Student: The target is a bacterial NadR/Ttd14 AAA domain-containing protein: MEEQVKIALLGSHGVGKTTLCYDLAARLKRLDQSVEIVREVARQCPLPLNRQTTLAAQQWILHRQITDELAAANLADVVLCDRSALDNYAYLVARLGPRQELEPLVADWMRGYDALFKVPILQAPRYDGTRDLSEEFQVAIDRQIDELLVHFGSACVRLDPSRRARWPEDILRDVGLGNNPAQFGLFDGPG

The starting 65-residue minibinder is: QSELNKKAFKAFMEILKAIIKYKGPNKISEAMIEALASSLADVSGDGTSVEYFKEEIREAIKANQ

The predicted pose of the binder on its target:
């Protein structure tokens, strides 16, 4: 039946989710796992991303993410998502406010991920204590994602900023895909 | 605006077709139907109701069973 594992990386733009997805995929391929990455789709949107089209564009992005996740599920046993349905909804909410008509779909779709990992903002704040508008938006989206995780009741592992170099290992261990006793021979037991 | 509405509508109809293809008609949830119908109503720009698009989506699903 379904041995499939669907993993999503959540987080604001510019936090390195895409690079982490590729690192995870490379590691999974070395473990002989069938893997497909679902990339973020905003740059493929056929609609302009401007003030008049933002609602249509954001709705397209949400539904296209869901569609790409469905396609990937037909191709691989491990599906790695660069963003979840919740992330995409967060951009919509941040720009336009909540849309009641979309929330049952987002809530339902979030239950379909086997594991969720929140990638933190890692940037040192400053040498002068200020942020520009793009940094303010990055933080606003990060906060919106956190609020929606609570709102939808979605369990999400928060990646520890101090362990950045170990995140791929941490993720694989959490989902039970990083352990290969035959390769190591001696690593078993509770410790 | 009318040309943009047509472009958006076409884009969402392509999404509907892909969802039916990949999910299969028997596994499309009411939440998905509601969200797609709402999106189609938003982009149609002519006052067509969410209920009209829900019926159209259900008919498309039946046609693929």
């Amino acid at each position: 039946m379904e041995e499939q594992v669907k993993i999503a990386l959540l987080g604001s733009h510019g936090v390195g989710k895409t690079t982490l997805c590729y690192d995870l995929a490379a590691r999974l391929k070395r473990l002989d796992q069938s893997v497909e990455i679902v990339r973020e789709v905003a740059r493929q949107c056929p609609l302009p991303l401007n003030r008049q089209t933002t609602l249509a564009a954001q709705q397209w992005i949400l539904h296209r993410q869901i569609t790409d996740e469905l396609a990937a599920a037909n191709l691989a046993d491990v599906v790695l998502c660069d963003r979840s349905a919740l992330d995409n909804y967060a951009y919509l909410v941040a720009r336009l406010g909540p849309r009641q008509e979309l929330e049952p779909l987002v809530a339902d779709w979030m239950r379909g991920y086997d594991a969720l990992f929140k990638v933190p903002i890692l940037q040192a704040p400053r040498y002068d204590g200020t942020r520009d508008l793009s940094e303010e938006f990055q933080v606003a989206i990060d906060r919106q994602i956190d609020e929606l995780l609570v709102h939808f009741g979605s369990a999400c592992v928060r990646l520890d900023p101090s362990r950045r170099a170990r995140w791929p290992e941490d993720i694989l261990r959490d989902v039970g895909l990083g352990n290969n006793p035959a390769q190591f021979g001696l690593f078993d037991g509770p410790g | 605006q009318s040309e943009l509405n047509k472009k958006a509508f076409k884009a969402f109809m392509e999404i509907l077709k892909a969802i039916i293809k990949y999910k299969g008609p028997n596994k499309i949830s009411e939440a998905m139907i509601e969200a797609l119908a709402s999106s189609l109503a938003d982009v149609s720009g002519d006052g067509t109701s969410v209920e009209y698009f829900k019926e159209e989506i259900r008919e498309a699903i039946k046609a693929n069973q």

Where do they meet?

Tutor: Two binder helices lie against the target's loop at Pro46 to Pro48 and its helical stretches from Leu55 to Asn74 and Glu101 to Trp109. Every residue we cite from 46 upward is the target's; lower numbers are the binder's. All structures and effects on binding here are computed predictions, not measurements.

Student: Ala18 grazes Thr67, Ala31 rests on Pro104 and Leu105, and Ser39 hydrogen-bonds to Gln59 and His63. What about alanine 18 to valine, alanine 31 to glycine and serine 39 to glycine?

Tutor: This mutant greatly underperforms in silico, with no reliable placement. Glycine removes the serine's hydroxyl and may loosen the second helix.

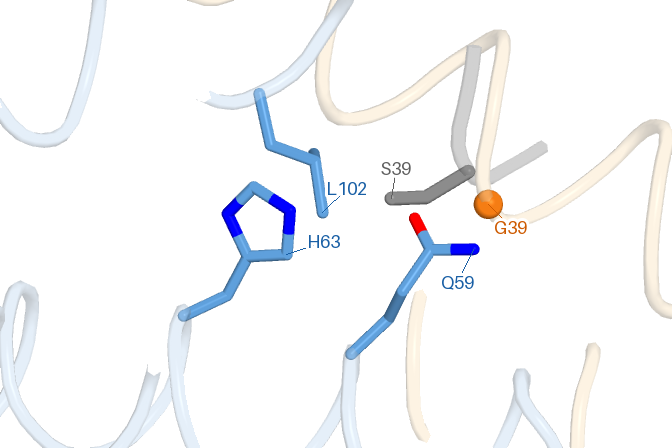
Serine 39 to glycine near Gln59 and His63, with the old side chain gray, the new residue orange and the target blue. Only one of the repeated predictions is pictured each time, with dashes for its possible hydrogen bonds; the text counts only contacts that most of the models share.

Student: Glu34 brushes Glu101, Ala35 meets Leu105, and Asp42 touches Leu55, hydrogen-bonds to Gln59 and pairs with Arg99. How about glutamate 34 to alanine, alanine 35 to isoleucine and aspartate 42 to glutamate?

Tutor: The calculation strongly disfavors it and finds no dependable complex. Isoleucine may be too bulky against Leu105.

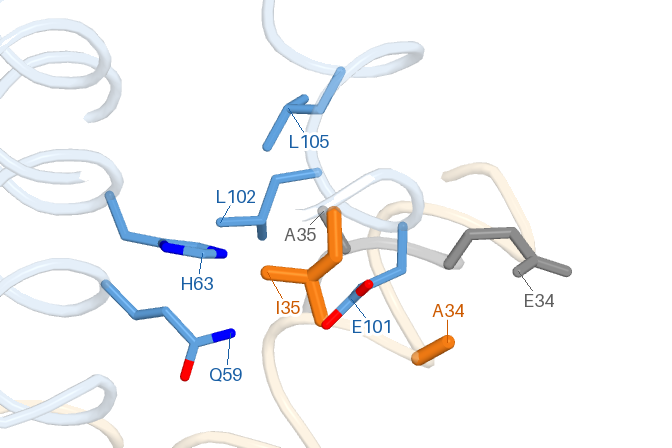
Alanine 35 to isoleucine and glutamate 34 to alanine, near Glu101 and Leu105.

Student: Phe12 lies against Gln59, Trp60 and His63. What of phenylalanine 12 to methionine, with glutamate 34 to lysine beside Glu101?

Tutor: It is a better predicted binder and becomes the parent sequence. Met12 keeps Trp60 and His63, while Lys34 only skims Glu101. Removing a negative charge there may help, though neither mutation is isolated.

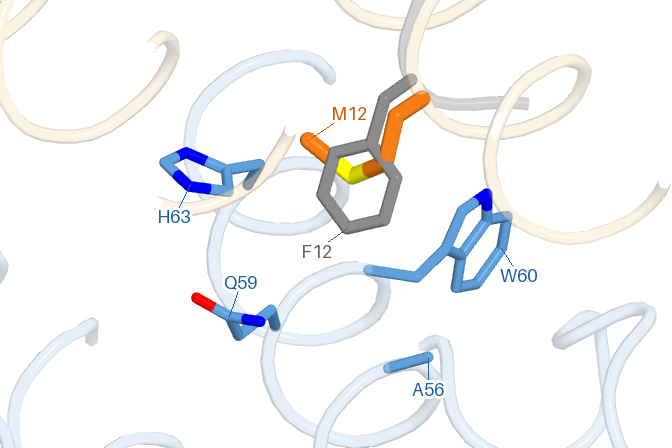
Phenylalanine 12 to methionine, beside Trp60 and His63.

Student: Lys23 touches Leu70, Lys34 skims Glu101, and Asp42 engages Leu55, Gln59 and Arg99. And lysine 23 to glutamate, lysine 34 to leucine and aspartate 42 to asparagine?

Tutor: That outperforms the parent sequence in silico, so all three carry forward. Leu34 settles against Glu101. Asn42 loses the Arg99 salt bridge but keeps Leu55 and the Gln59 hydrogen bond, suggesting that the charge is dispensable.

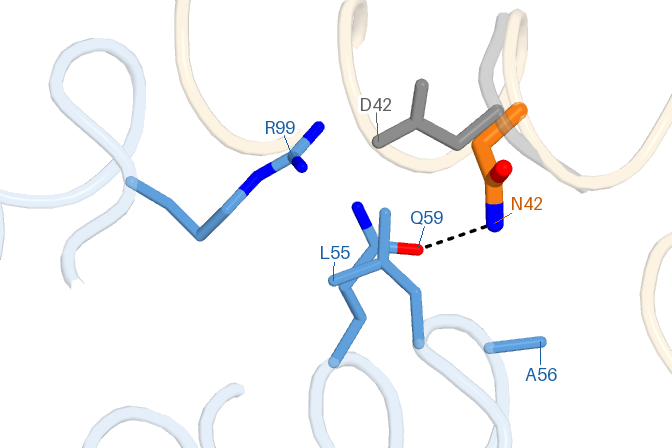
Aspartate 42 to asparagine, near Leu55, Gln59 and Arg99.

Student: Met12 contacts Trp60 and His63, Glu23 meets Leu70, and Ser38 meets Glu101. What follows from methionine 12 to phenylalanine, glutamate 23 to serine and serine 38 to alanine?

Tutor: The calculation favors it, making it the parent sequence. Phe12 regains Gln59, and the others keep their partners. Alanine may steady the helix. Position 12 has now changed both ways in improved mutants, so neither residue is clearly preferable.

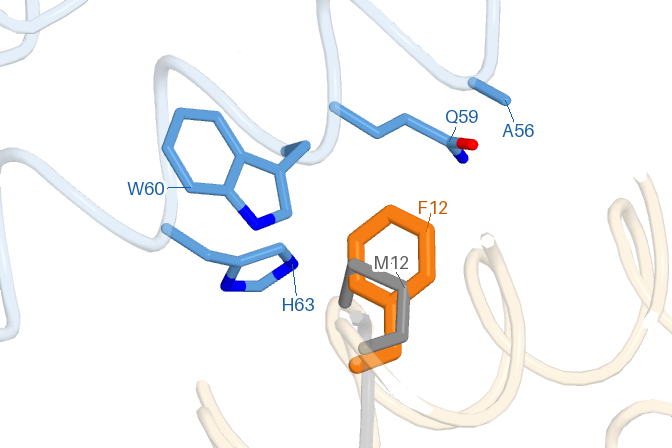
Methionine 12 to phenylalanine, beside Gln59, Trp60 and His63.

Student: Leu4 rests on Pro48, Ala11 grazes Pro46 and Trp60, and Met32 meets Leu105. Suppose we take leucine 4 to isoleucine, alanine 11 to threonine and methionine 32 to alanine?

Tutor: It is expected to be a weaker binder. Thr11 leans on Pro46, but Ile4 and Ala32 scarcely reach the target, probably sacrificing hydrophobic contact.

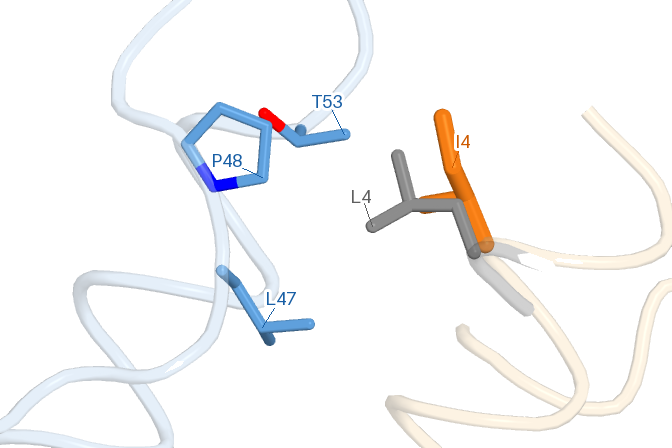
Leucine 4 to isoleucine, near Leu47, Pro48 and Thr53.

Student: Met32 and Ala35 share Leu105, while Asn42 engages Leu55 and Gln59. What about methionine 32 to glutamate, alanine 35 to leucine and asparagine 42 to isoleucine?

Tutor: That is a far poorer predicted binder, and its placement is uncertain. Charge and extra bulk probably suit the Leu105 patch badly.

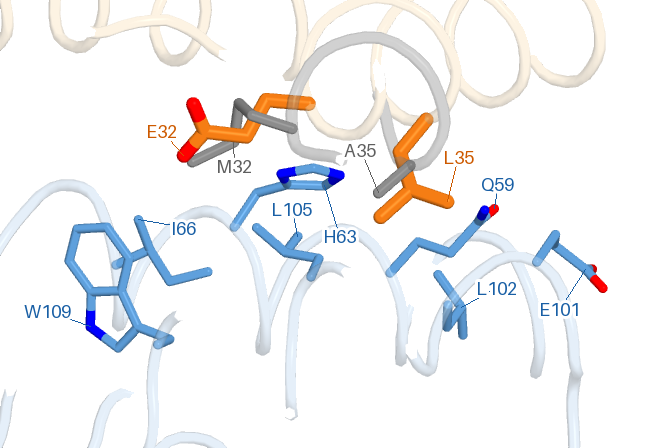
Alanine 35 to leucine and methionine 32 to glutamate, near Leu105 and Trp109.

Student: Ala8 touches Leu47. How does alanine 8 to glutamine fare with asparagine 42 to isoleucine, again at Leu55 and Gln59?

Tutor: It underperforms in silico. Gln8 keeps Leu47 and Ile42 keeps Leu55, but isoleucine's side chain cannot hydrogen-bond to Gln59, a plausible cost.

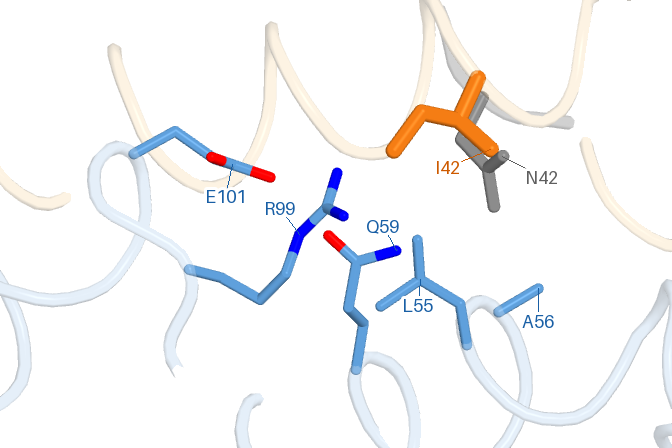
Asparagine 42 to isoleucine, beside Leu55 and Gln59.

Student: With Ala8 on Leu47, Ala35 on Leu105 and Leu36 on His63, what of alanine 8 to glycine, alanine 35 to leucine and leucine 36 to tyrosine?

Tutor: It is heavily disfavored by the calculation, and no trustworthy arrangement emerges. Two enlarged neighbors may hold the second helix off the target.

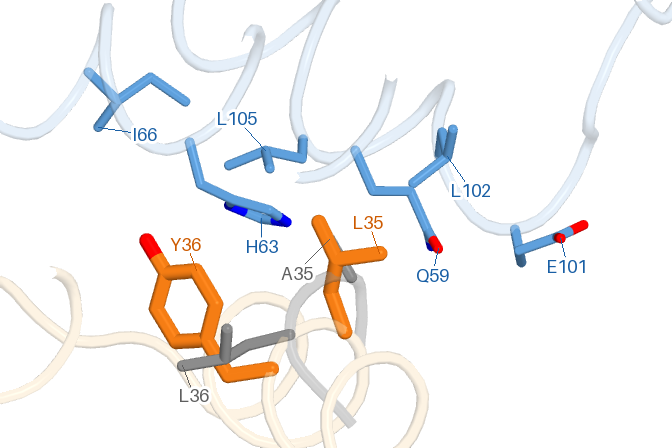
Alanine 35 to leucine and leucine 36 to tyrosine, near His63 and Leu105.

Student: Leu4 meets Pro48, and Ile15 meets Trp60 and His63. Tyr22 covers Thr67, Leu70 and Ala71, with a backbone hydrogen bond to Asn74. And leucine 4 to isoleucine, isoleucine 15 to leucine and tyrosine 22 to isoleucine?

Tutor: A weaker binder is expected. Leu15 adds Arg64, but Ile4 loses Pro48 and Ile22 loses Thr67 and Asn74. Those losses may outweigh the gain.

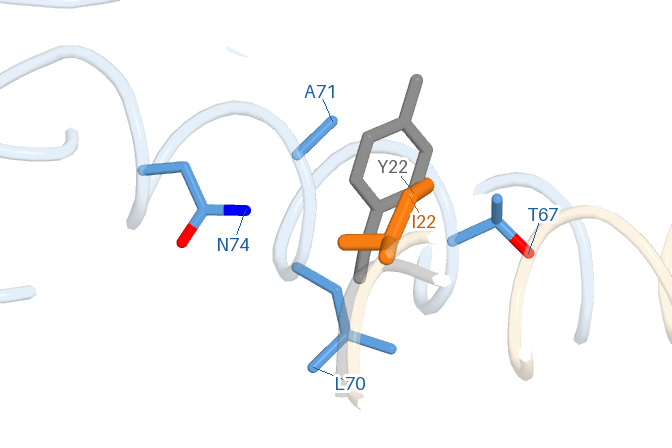
Tyrosine 22 to isoleucine, near Thr67, Leu70, Ala71 and Asn74.

Student: Ala11 brushes Pro46 and Trp60, Ala31 touches Pro104 and Leu105, and Ala35 also touches Leu105. How about alanine 11 to tyrosine, alanine 31 to arginine and alanine 35 to threonine?

Tutor: In silico, it underperforms by a wide margin. Tyr11 reaches Pro46 and Leu47, Arg31 pairs with Asp108, and Thr35 hydrogen-bonds to His63. However, Arg31 approaches the positive Arg111, and Leu34 and Ala38 lose Glu101, suggesting repulsion and crowding.

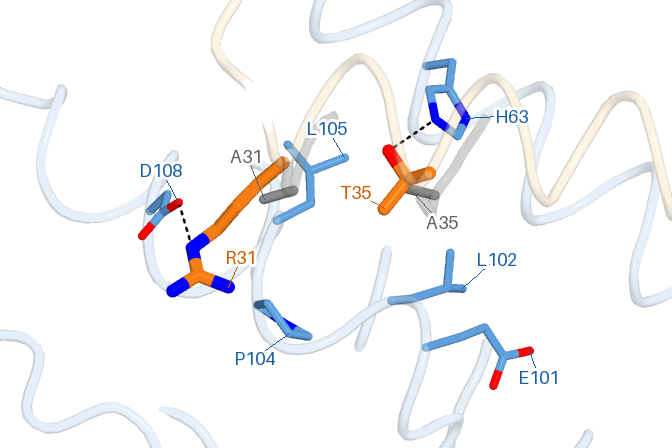
Alanine 31 to arginine and alanine 35 to threonine, near His63, Leu105 and Asp108.

Student: Ala18 skims Thr67, Ile19 meets Leu70, and Leu34 meets Glu101. What happens with alanine 18 to lysine, isoleucine 19 to glutamine and leucine 34 to tyrosine?

Tutor: The mutant is a much poorer predicted binder. It sits differently, with Lys18 pairing with Asp108, Gln19 hydrogen-bonding to His63, and Tyr34 against Pro46 and Trp60. Polar residues may fit the original hydrophobic face poorly.

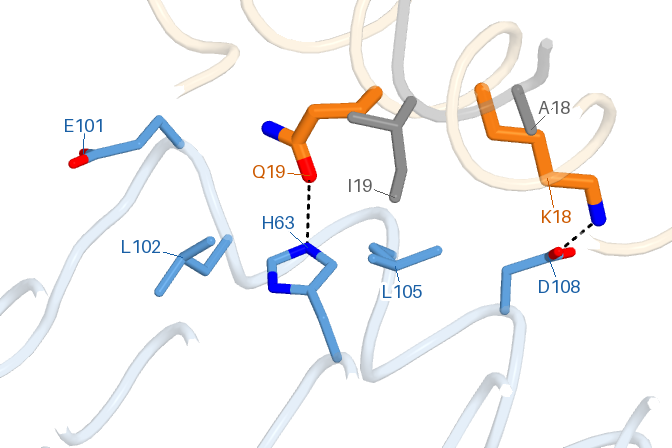
Isoleucine 19 to glutamine and alanine 18 to lysine near His63 and Asp108, with the old binder overlaid on the new pose.

Student: Ile15 contacts Trp60 and His63, Ser29 grazes Asp108 from a loop, and Leu36 touches His63. What about isoleucine 15 to histidine, serine 29 to lysine and leucine 36 to isoleucine?

Tutor: The calculation sharply disfavors it. His15 hydrogen-bonds to Trp60 and Lys29 pairs with Asp108, but Ile36 hardly reaches His63. Burying a polar ring and loosening that packing may cost more than the new bonds return.

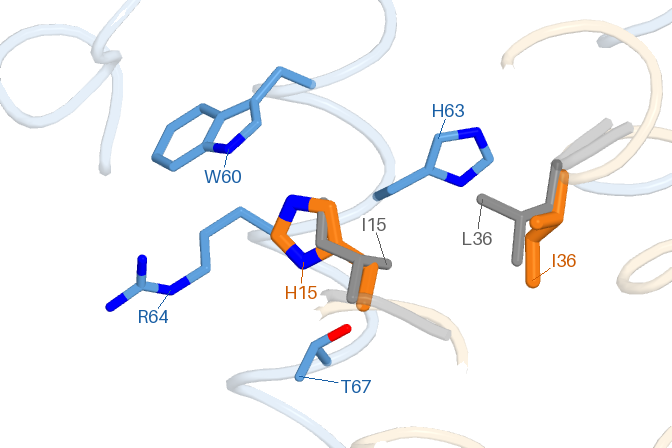
Isoleucine 15 to histidine and leucine 36 to isoleucine, beside Trp60 and His63.

Student: Leu4 touches Pro48, Leu34 touches Glu101, and Ser39 rests on Gln59 while hydrogen-bonding to His63. And leucine 4 to glutamine, leucine 34 to aspartate and serine 39 to histidine?

Tutor: It is expected to be a far weaker binder. Gln4 makes only glancing contact, and Asp34 has no stable partner, perhaps repelled by Glu101. His39 hydrogen-bonds to Gln59 instead of His63, apparently displacing Asn42 from Leu55 and Gln59.

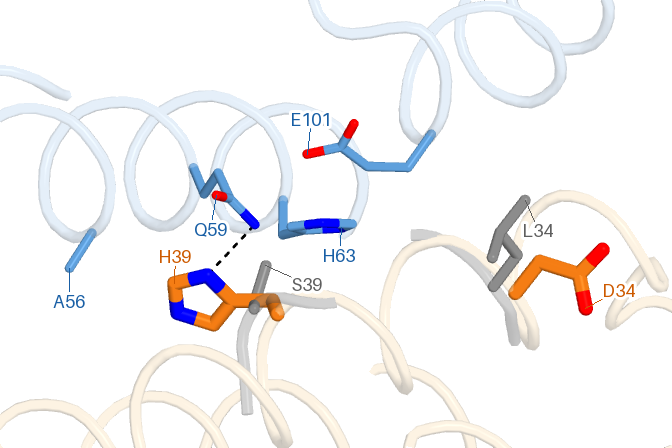
Serine 39 to histidine and leucine 34 to aspartate, near Gln59, His63 and Glu101.

Student: Phe12 spans Gln59, Trp60 and His63, Ser23 meets Leu70, and Ala31 meets Pro104 and Leu105. What of phenylalanine 12 to tryptophan, serine 23 to glutamine and alanine 31 to leucine?

Tutor: It underperforms severely in silico. Trp12 and Gln23 keep their partners, Leu31 trades Leu105 for Asp108, and Leu34 loses Glu101. Crowding is possible, but the contacts hardly explain so large a drop.

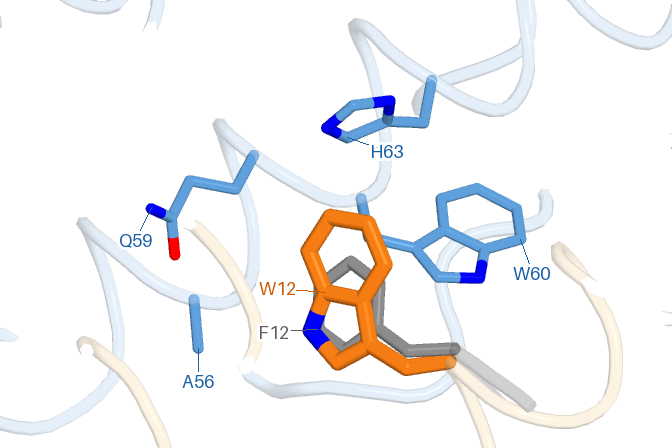
Phenylalanine 12 to tryptophan, beside Gln59, Trp60 and His63.

Student: Tyr22 engages Thr67, Leu70, Ala71 and Asn74, and Leu34 meets Glu101. How do tyrosine 22 to lysine and leucine 34 to phenylalanine fare?

Tutor: They give a much poorer predicted binder. Phe34 keeps Glu101 and Lys22 pairs with Asp68, but positions 19, 22 and 23 all lose Leu70. A salt bridge probably cannot replace that hydrophobic cover.

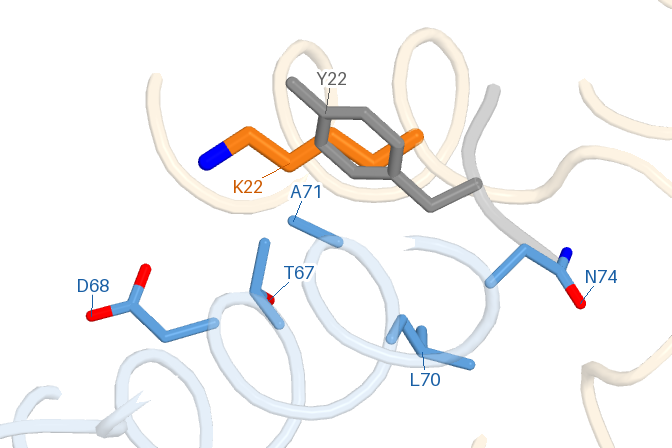
Tyrosine 22 to lysine, near Asp68 and Leu70.

Student: Which sequence is best overall?

Tutor: The parent sequence carrying Ser23, Leu34, Ala38 and Asn42, a far better predicted binder than the start, with a confidently modelled interface: QSELNKKAFKAFMEILKAIIKYSGPNKISEAMILALAASLANVSGDGTSVEYFKEEIREAIKANQ

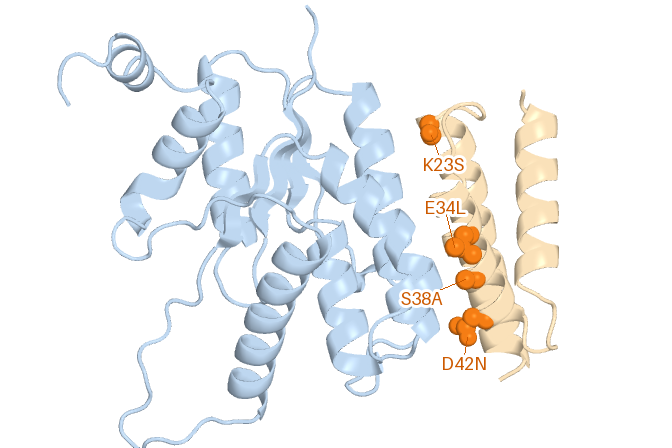
The final complex, with the target pale blue, the binder pale orange and side chains differing from the start as orange spheres.

Student: So what does this target want from a binder?

Tutor: Mutations come in groups, so individual preferences are inferences. On the first helix, the predictions favor hydrophobic cover: Leu4 on Pro48, phenylalanine or methionine at 12 with Ile15 on Trp60 and His63, and Ile19 and Tyr22 on Leu70.

On the second, they favor small alanines at 31 and 35 with Met32 against Leu105, Leu36 on His63, and uncharged Leu34 and Ala38 beside Glu101. Compact polar Ser39 and Asn42 supply hydrogen bonds to His63 and Gln59, respectively.

They disfavor bulk at 31, 35 and 39, negative charge at 32 or 34, and new salt bridges gained at the expense of close hydrophobic packing.